# Shaping a nanobody against Immunity protein 22

The starting design was a nanobody modelled against Immunity protein 22 from Enterobacteriaceae, covering a site made largely of loops.

Target sequence: MSRDFSVYLHAAKMPAPPAWRAEIKQQGFACDLDDDFDPLTFSGFLPCPVEEKISGFEYYARELDDDDFAELDGVQPFNYSITFCAGSRPAETMAALAAASCLAKLSGGVLYDFYSGEMILAEHAVEWAKSQTA

Starting nanobody: EVQLVESGGGVVQPGGSLRLSCAASGFSLSPYTLYWYRQAAGIERELIASIGARGIAKYVDSVKGRFTISRDNSENTMYLQMNSLRAEDTGLYYCATVEREDGRWSEVWGQGTLVTVSS

Co-folded model of the target and the binder:
């Protein structure tokens, strides 16, 4: 069973990949985000080894349109989304949770969990992600 | 058949150098991050270096400054240049990557090449 998340953010607040990688480690997640990519244009499998074992998730960056804003009622002014699609392996979900939660924190964005339908604010994202992996 | 094959391992004195190669067949390395792992006897396999699709290299502290990972996409090959070798570098060296097919990914591993550093 796959597990999907989105992070909604302002493109101008997108962290540099090395800073994103560093935050994941600072927060104590046991994974290592590949930082050799352009976070606003990359699409495909993004490696994120977990405890030195090969892992990762599918990564999709997209500009938001009018339909997306309607679904983001009351949230201003996000113009971009990053979607993280983890496969069925637990290490893939762990990597995606670590990456998505730290992106939300660094960007001041919001994390959306497609499974539960929850919208998680930036200041709660990392703590929430850790509760999902316990 | 999707395959990685390491070569270049051997016996060398402390302070010496070796260059490992990892050649891919059955798929292109070009879009993928590439990894070197090593395994000493009785120890779990450890990640020691990686190189991203655009050429950004990462190293663990124990090899940083002594080892250089590189890739040559035109030869579908990755390399590990190992300088200033130490006894603790002895082990079986593996290359690894992922290969993506039909929206799924799988690990691809080589068989390993043995490096022995002894006086």
């Amino acid at each position: 069973m796959s597990r999907d998340f989105s992070v909604y953010l302002h493109a101008a607040k997108m962290p540099a990949p090395p800073a994103w990688r560093a935050e994941i480690k600072q927060q104590g997640f046991a994974c290592d985000l590949d930082d050799d990519f352009d976070p606003l244009t990359f699409s495909g499998f993004l490696p994120c080894p977990v405890e030195e074992k090969i892992s990762g998730f599918e990564y999709y960056a997209r500009e938001l349109d009018d339909d997306d804003f309607a679904e983001l009622d009351g949230v201003q002014p996000f113009n971009y989304s990053i979607t993280f699609c983890a496969g069925s392996r637990p290490a893939e979900t762990m990597a995606a949770l670590a990456a998505a939660s730290c992106l939300a924190k660094l960007s001041g964005g919001v994390l959306y969990d497609f499974y539960s339908g929850e919208m998680i604010l930036a200041e709660h994202a990392v703590e929430w992600a850790k509760s999902q992996t316990a | 058949e999707v395959q990685l094959v390491e070569s270049g391992g051997g016996v060398v004195q402390p302070g010496g150098s070796l260059r490992l190669s990892c050649a891919a067949s059955g798929f292109s390395l070009s879009p993928y991050t590439l990894y070197w792992y090593r395994q000493a006897a009785g120890i779990e396999r450890e990640l020691i270096a990686s190189i991203g699709a655009r050429g950004i290299a990462k190293y663990v502290d124990s090899v940083k400054g002594r080892f250089t990972i590189s890739r040559d996409n035109s030869e579908n090959t990755m390399y590990l240049q190992m300088n200033s070798l130490r006894a603790e570098d002895t082990g079986l060296y593996y290359c690894a990557t992922v290969e993506r097919e039909d929206g799924r990914w799988s690990e691809v591993w080589g068989q390993g090449t043995l490096v022995t550093v002894s006086s």

Numbering runs sequentially along each chain, without an antibody scheme, and residues belong to the nanobody unless marked as the target's. All structures and outcomes here come from computation, not from measurement.

CDR2 met an acidic target loop, its backbone hydrogen-bonding to target Asp36, while Thr33 of CDR1 bonded to target Asp34. CDR3 lay across target Phe45 and Ile54, and framework residues Tyr37 and Leu47 held target Glu52. This design was the first baseline, the best so far against which changes were compared.

## The acidic loop and target Glu58

The first design carried Gly55Ala/Lys58Arg/Arg100Leu. The Gly55 backbone had bonded to target Asp36, while Lys58 and Arg100 formed salt bridges with target Asp35 and Glu58, respectively. Computed binding went down sharply. No reliable pose emerged, so contacts could not explain the loss.

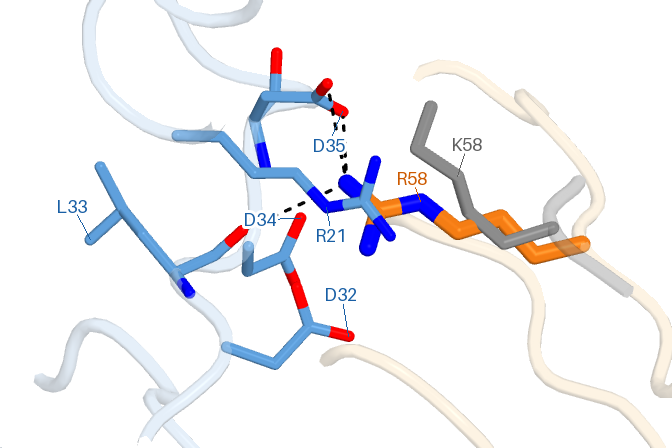
Lys58Arg near target Arg21, Asp32 and Asp35, with the old side chain gray, the new one orange and target residues blue. Dashes in these pictures mark polar contacts in a single prediction; only those that persist from model to model count as bonds in the text.

Ser30Gly/Ala53Asp/Arg100Tyr replaced a serine with no steady partner, an alanine whose backbone bonded to target Asp36, and the arginine paired with target Glu58. The design ranked far worse and could not be placed with confidence. Asp53 may have been repelled by the acidic loop.

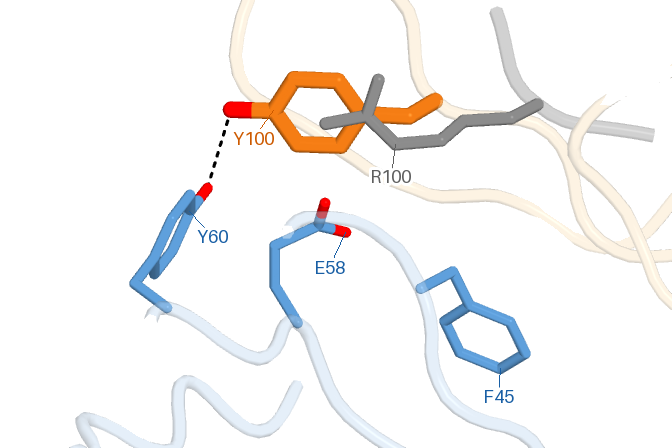
Arg100Tyr beside target Phe45, Glu58 and Tyr60.

Next came Gly52Tyr/Lys58Asp/Val98Met. Gly52 had grazed target Asp36, Lys58 had paired with target Asp35, and Val98 had rested on target Phe45. Predicted affinity was much lower, and the pose uncertain. Crowding at position 52 and charge reversal at 58 were both plausible causes.

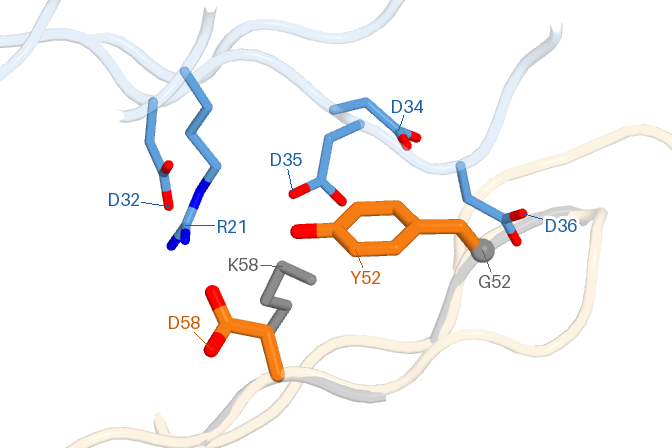
Lys58Asp and Gly52Tyr overlaid on the baseline pose, near target Arg21, Asp35 and Asp36.

## The surface around target Phe45 and its neighboring loops

Thr33Gln/Arg100Asn/Trp105Arg altered the partners of target Asp34 and Glu58, plus a tryptophan touching target Phe45, Ile54, Ser55, Arg89 and Glu92. It was predicted to be severely damaging, and no dependable complex resulted. Replacing a broad ring with a positive charge near target Arg89 may have contributed.

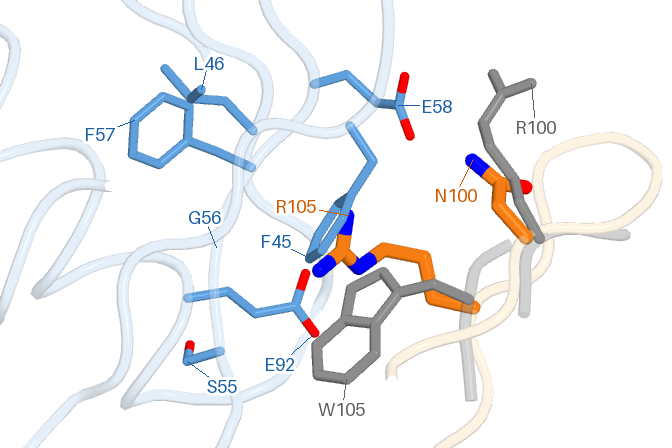
Trp105Arg and Arg100Asn on the baseline pose, with target Phe45, Glu58 and Glu92.

In Tyr35Met/Trp105Ser/Glu107Val, all the original residues had touched target Ile54, and Tyr35 also met target Pro49. These changes were predicted to diminish binding greatly. The pose was unresolved, but losing two aromatic rings probably removed much of the packing surface.

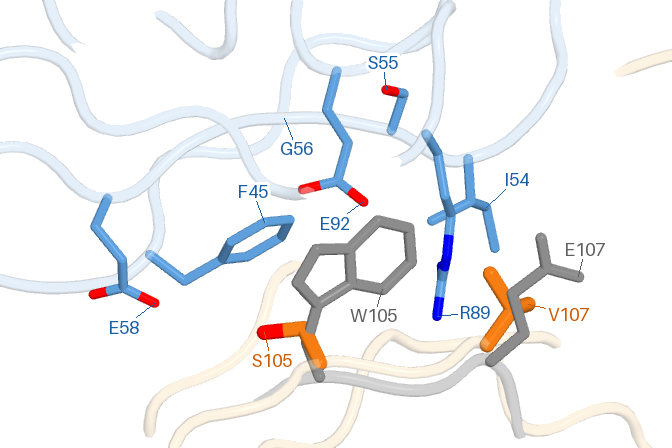
Trp105Ser and Glu107Val on the baseline pose, near target Phe45, Ile54 and Arg89.

Ala53Pro/Gly55Lys/Thr97Ala changed two residues whose backbones bonded to target Asp36 and one that brushed target Ile54. It ranked far worse, with no trustworthy placement. Glycine allows backbone angles that strain other residues, so the CDR2 turn may have depended on Gly55.

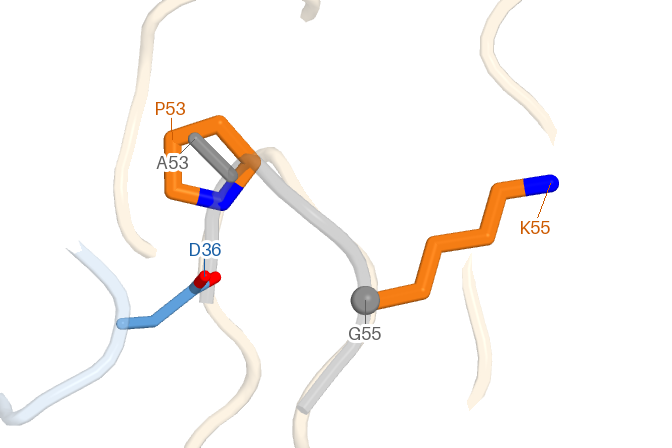
Ala53Pro and Gly55Lys beside target Asp36.

Ser30Ile/Ala53Pro/Arg100Tyr revisited the unengaged serine and the partners of target Asp36 and Glu58. Predicted affinity was higher, and this design became the baseline. Pro53 nestled against target Asp36, and Tyr100 traded the salt bridge for packing against target Gly44, Phe45 and Glu58. Ile30 found no steady partner, and Trp105 lost touch with target Ile54.

The tyrosine ring probably suited the exposed target strands, and proline may have stiffened CDR2, though neither effect was isolated. Both had appeared in losing designs, suggesting that their companions there had done the harm.

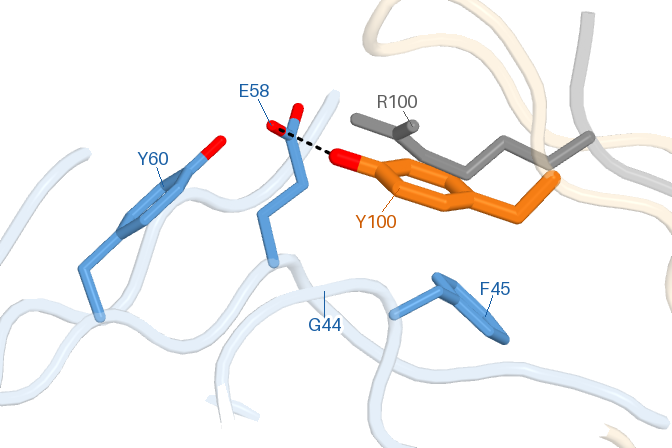
Arg100Tyr with target Gly44, Phe45, Glu58 and Tyr60.

## Around target Asp36 and across to CDR3

Gly52Leu/Lys58Arg/Val98Tyr changed residues lying by target Asp36, Asp35 and Phe45, respectively. Against the new baseline, computed binding went down steeply, leaving no credible pose. As with tyrosine earlier, position 52 may have lacked room for the side chain.

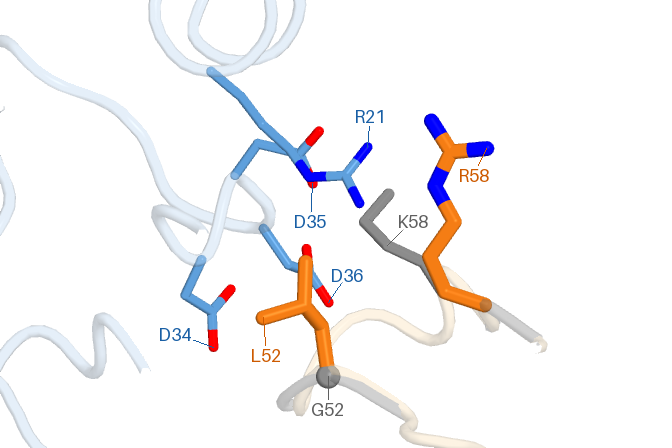
Lys58Arg and Gly52Leu on the baseline pose, near target Arg21, Asp35 and Asp36.

Thr33Phe/Pro53Leu/Glu107Asp involved the hydrogen bond to target Asp34 and the packing against target Asp36 and Ile54. The combination was predicted to be highly damaging, and its placement was doubtful. Phenylalanine, bulky and lacking threonine's hydroxyl, may have fitted poorly beside target Asp34.

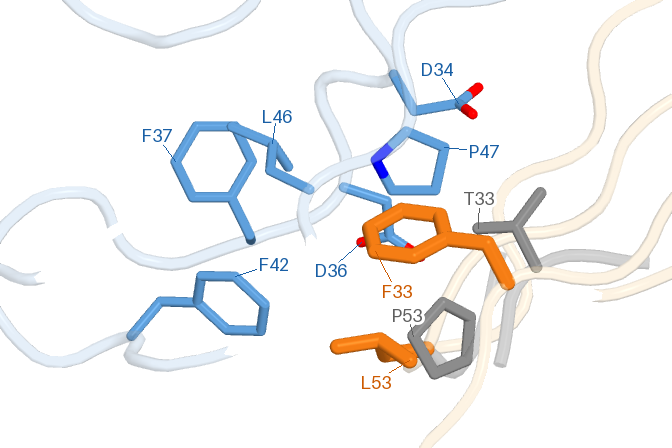
Thr33Phe and Pro53Leu among target Asp34, Asp36, Phe37 and Pro47.

Before Ile56Lys/Tyr100Thr/Trp105Arg, the isoleucine had leaned on target Asp36, and both rings had touched target Phe45. The design ranked worse. The nanobody adopted a different pose, with Lys56 paired to target Asp73, Thr100 against target Arg62, and Arg105 paired to target Asp65 despite the like charge of target Arg62 nearby. Losing the rings probably weakened the original site while the new charges found acids elsewhere.

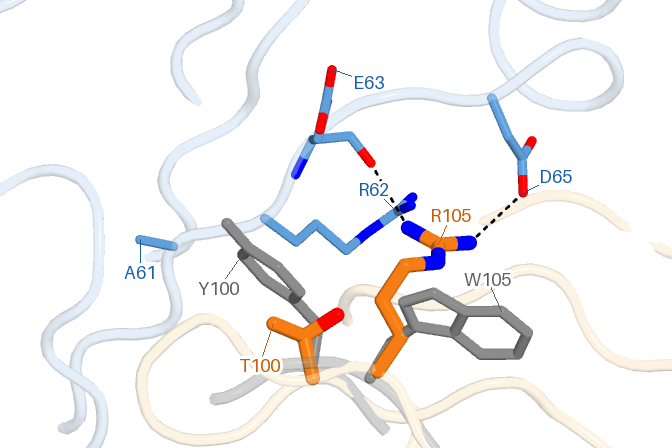
Trp105Arg and Tyr100Thr near target Arg62, Glu63 and Asp65, with the old binder overlaid on the new pose.

Gly52His/Arg54Asn/Trp105Tyr followed. Gly52 had skimmed target Asp36, Arg54 had formed a salt bridge with it and contacted target Phe37, and Trp105 had covered target Phe45, Arg89 and Glu92. Predicted affinity was far lower. Without a reliable structure, crowding at 52 and the smaller ring at 105 remained only candidate explanations.

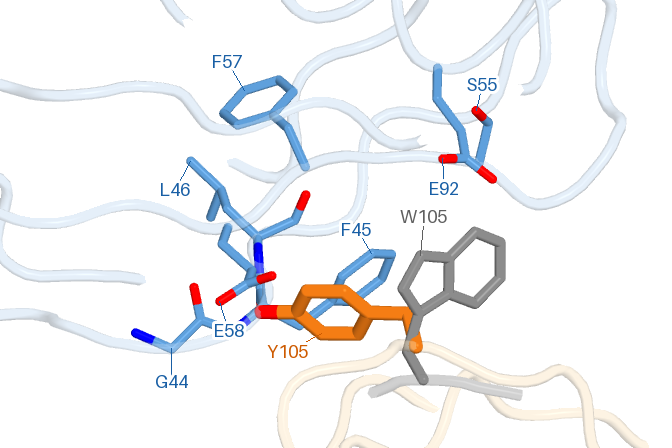
Trp105Tyr on the baseline pose, with target Phe45, Ser55 and Glu92.

Arg54Met/Ile56Tyr/Tyr100His replaced two side chains touching target Asp36 and the ring over target Gly44, Phe45 and Glu58. It was predicted to diminish binding markedly and gave no convincing pose. Tyr56 may have been too large, or His100 too small and polar.

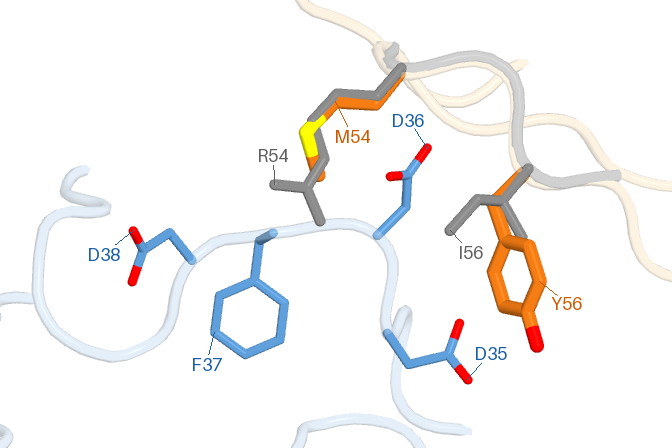
Arg54Met and Ile56Tyr along target Asp35, Asp36, Phe37 and Asp38.

Gly52Ala/Gly55Tyr/Trp105Tyr changed two glycines in faint contact with target Asp36, along with the tryptophan on target Phe45. This design ranked far worse, its orientation unsettled. The result fitted a need for glycine in CDR2, tryptophan at 105, or both.

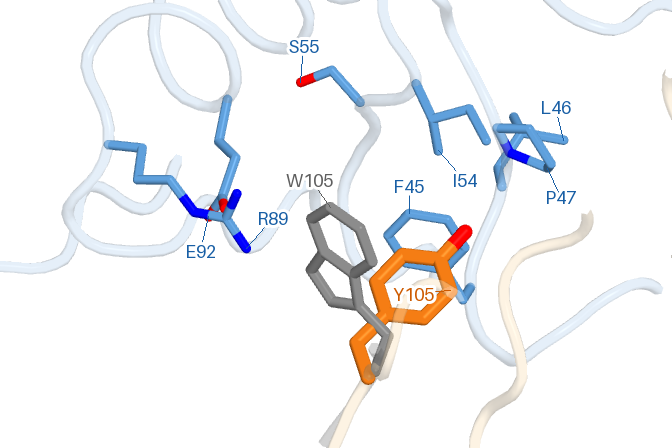
Trp105Tyr on the baseline pose, near target Phe45, Ile54, Arg89 and Glu92.

## From target Ile54 to the acidic loop

Tyr35Asp/Ala96Leu/Glu107Asp centered on target Ile54, which Tyr35 and Glu107 had pressed against and Ala96 had just reached. Computed binding went down heavily, and no pose was well supported. A carboxylate at 35 was probably a poor substitute for a ring beside nonpolar target Pro49 and Ile54.

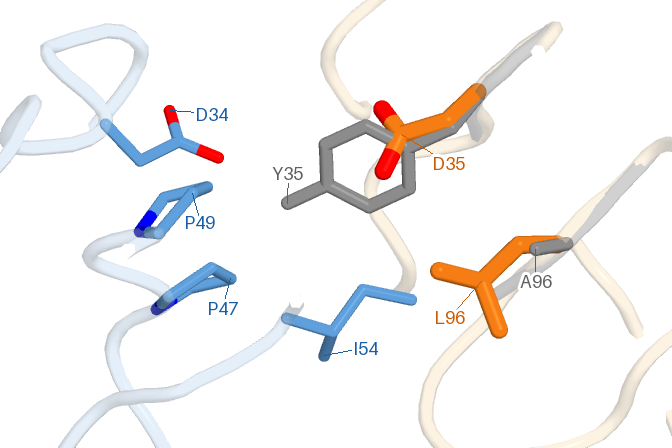
Tyr35Asp and Ala96Leu on the baseline pose, with target Pro47, Pro49 and Ile54.

Arg54Met/Lys58Arg/Val98Tyr changed the salt-bridge partners of target Asp36 and Asp35 and the valine on target Phe45. It was predicted to boost binding greatly and became the baseline. Met54 gave up its salt bridge but kept the backbone bond to target Asp36 and the packing against target Asp36 and Phe37. Arg58 paired with both target Asp32 and Asp35, although still close to target Arg21. Tyr98 spanned target Phe45, Pro47 and Ile54. Trp105 regained target Ile54 and its hydrogen bond to target Glu92, while Trp109 lost contact with target Ile54.

Broader aromatic packing and arginine's wider reach probably helped, but no single change could be credited. Arg58 and Tyr98 had fared badly alongside Leu52, which strengthened the suspicion against that leucine.

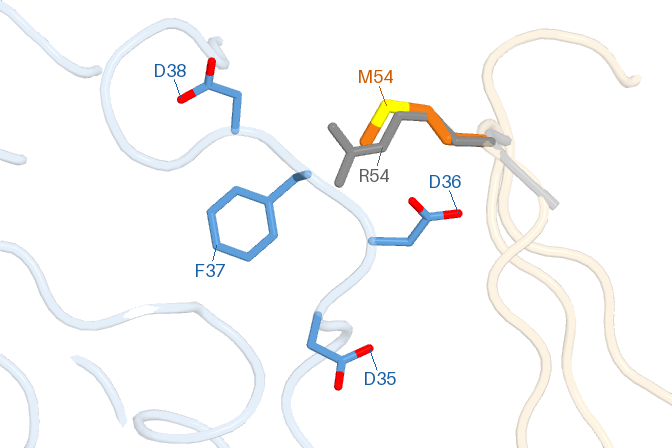
Arg54Met beside target Asp35, Asp36, Phe37 and Asp38.

Gly55Asp/Ile56Val/Tyr100Leu altered two backbone partners of target Asp36 and the tyrosine on the target strands, which by now also hydrogen-bonded to target Glu58. Predicted affinity was much lower, with no reliable pose. Asp55 may have strained the turn or repelled target Asp36, and leucine offered neither ring nor hydroxyl.

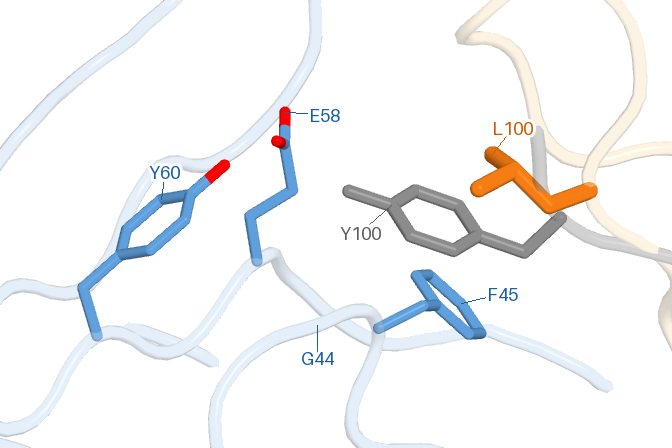
Tyr100Leu on the baseline pose, with target Gly44, Phe45 and Glu58.

## The interface as a whole

The best design carried Ser30Ile/Ala53Pro/Arg54Met/Lys58Arg/Val98Tyr/Arg100Tyr. It ranked far better than the start, and its interface was confidently predicted.

Final nanobody: EVQLVESGGGVVQPGGSLRLSCAASGFSLIPYTLYWYRQAAGIERELIASIGPMGIARYVDSVKGRFTISRDNSENTMYLQMNSLRAEDTGLYYCATYEYEDGRWSEVWGQGTLVTVSS

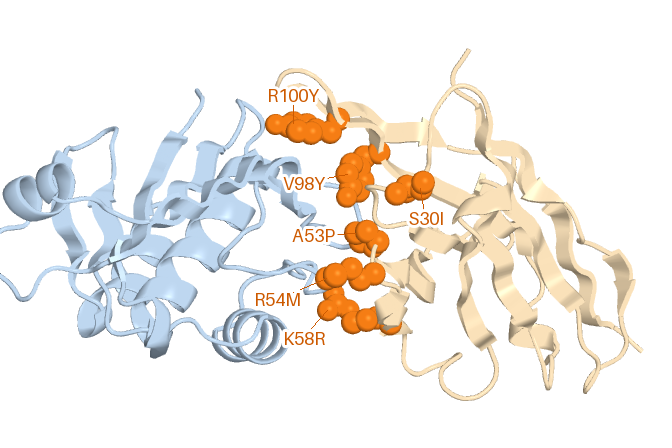
The final complex, with the target pale blue, the binder pale orange and side chains that differ from the start as orange spheres.

The predictions favored aromatic coverage of the target's Phe45 and Ile54 surface, supplied by Tyr35, Tyr98, Tyr100 and Trp105. At the acidic loop, they favored a small hydrogen-bonding residue at 33, arginine at 58, and a CDR2 backbone bonded to target Asp36, flanked by nonpolar Pro53, Met54 and Ile56. Tyr37 and Leu47 held target Glu52 but were never varied. The salt bridges at 54 and 100 were dispensable in designs that kept or extended the packing there.

The predictions argued against side chains at Gly52 or Gly55, acidic residues facing the acidic loop, and smaller replacements for Tyr35 or Trp105. Because changes always came in groups, each of these preferences remains an inference.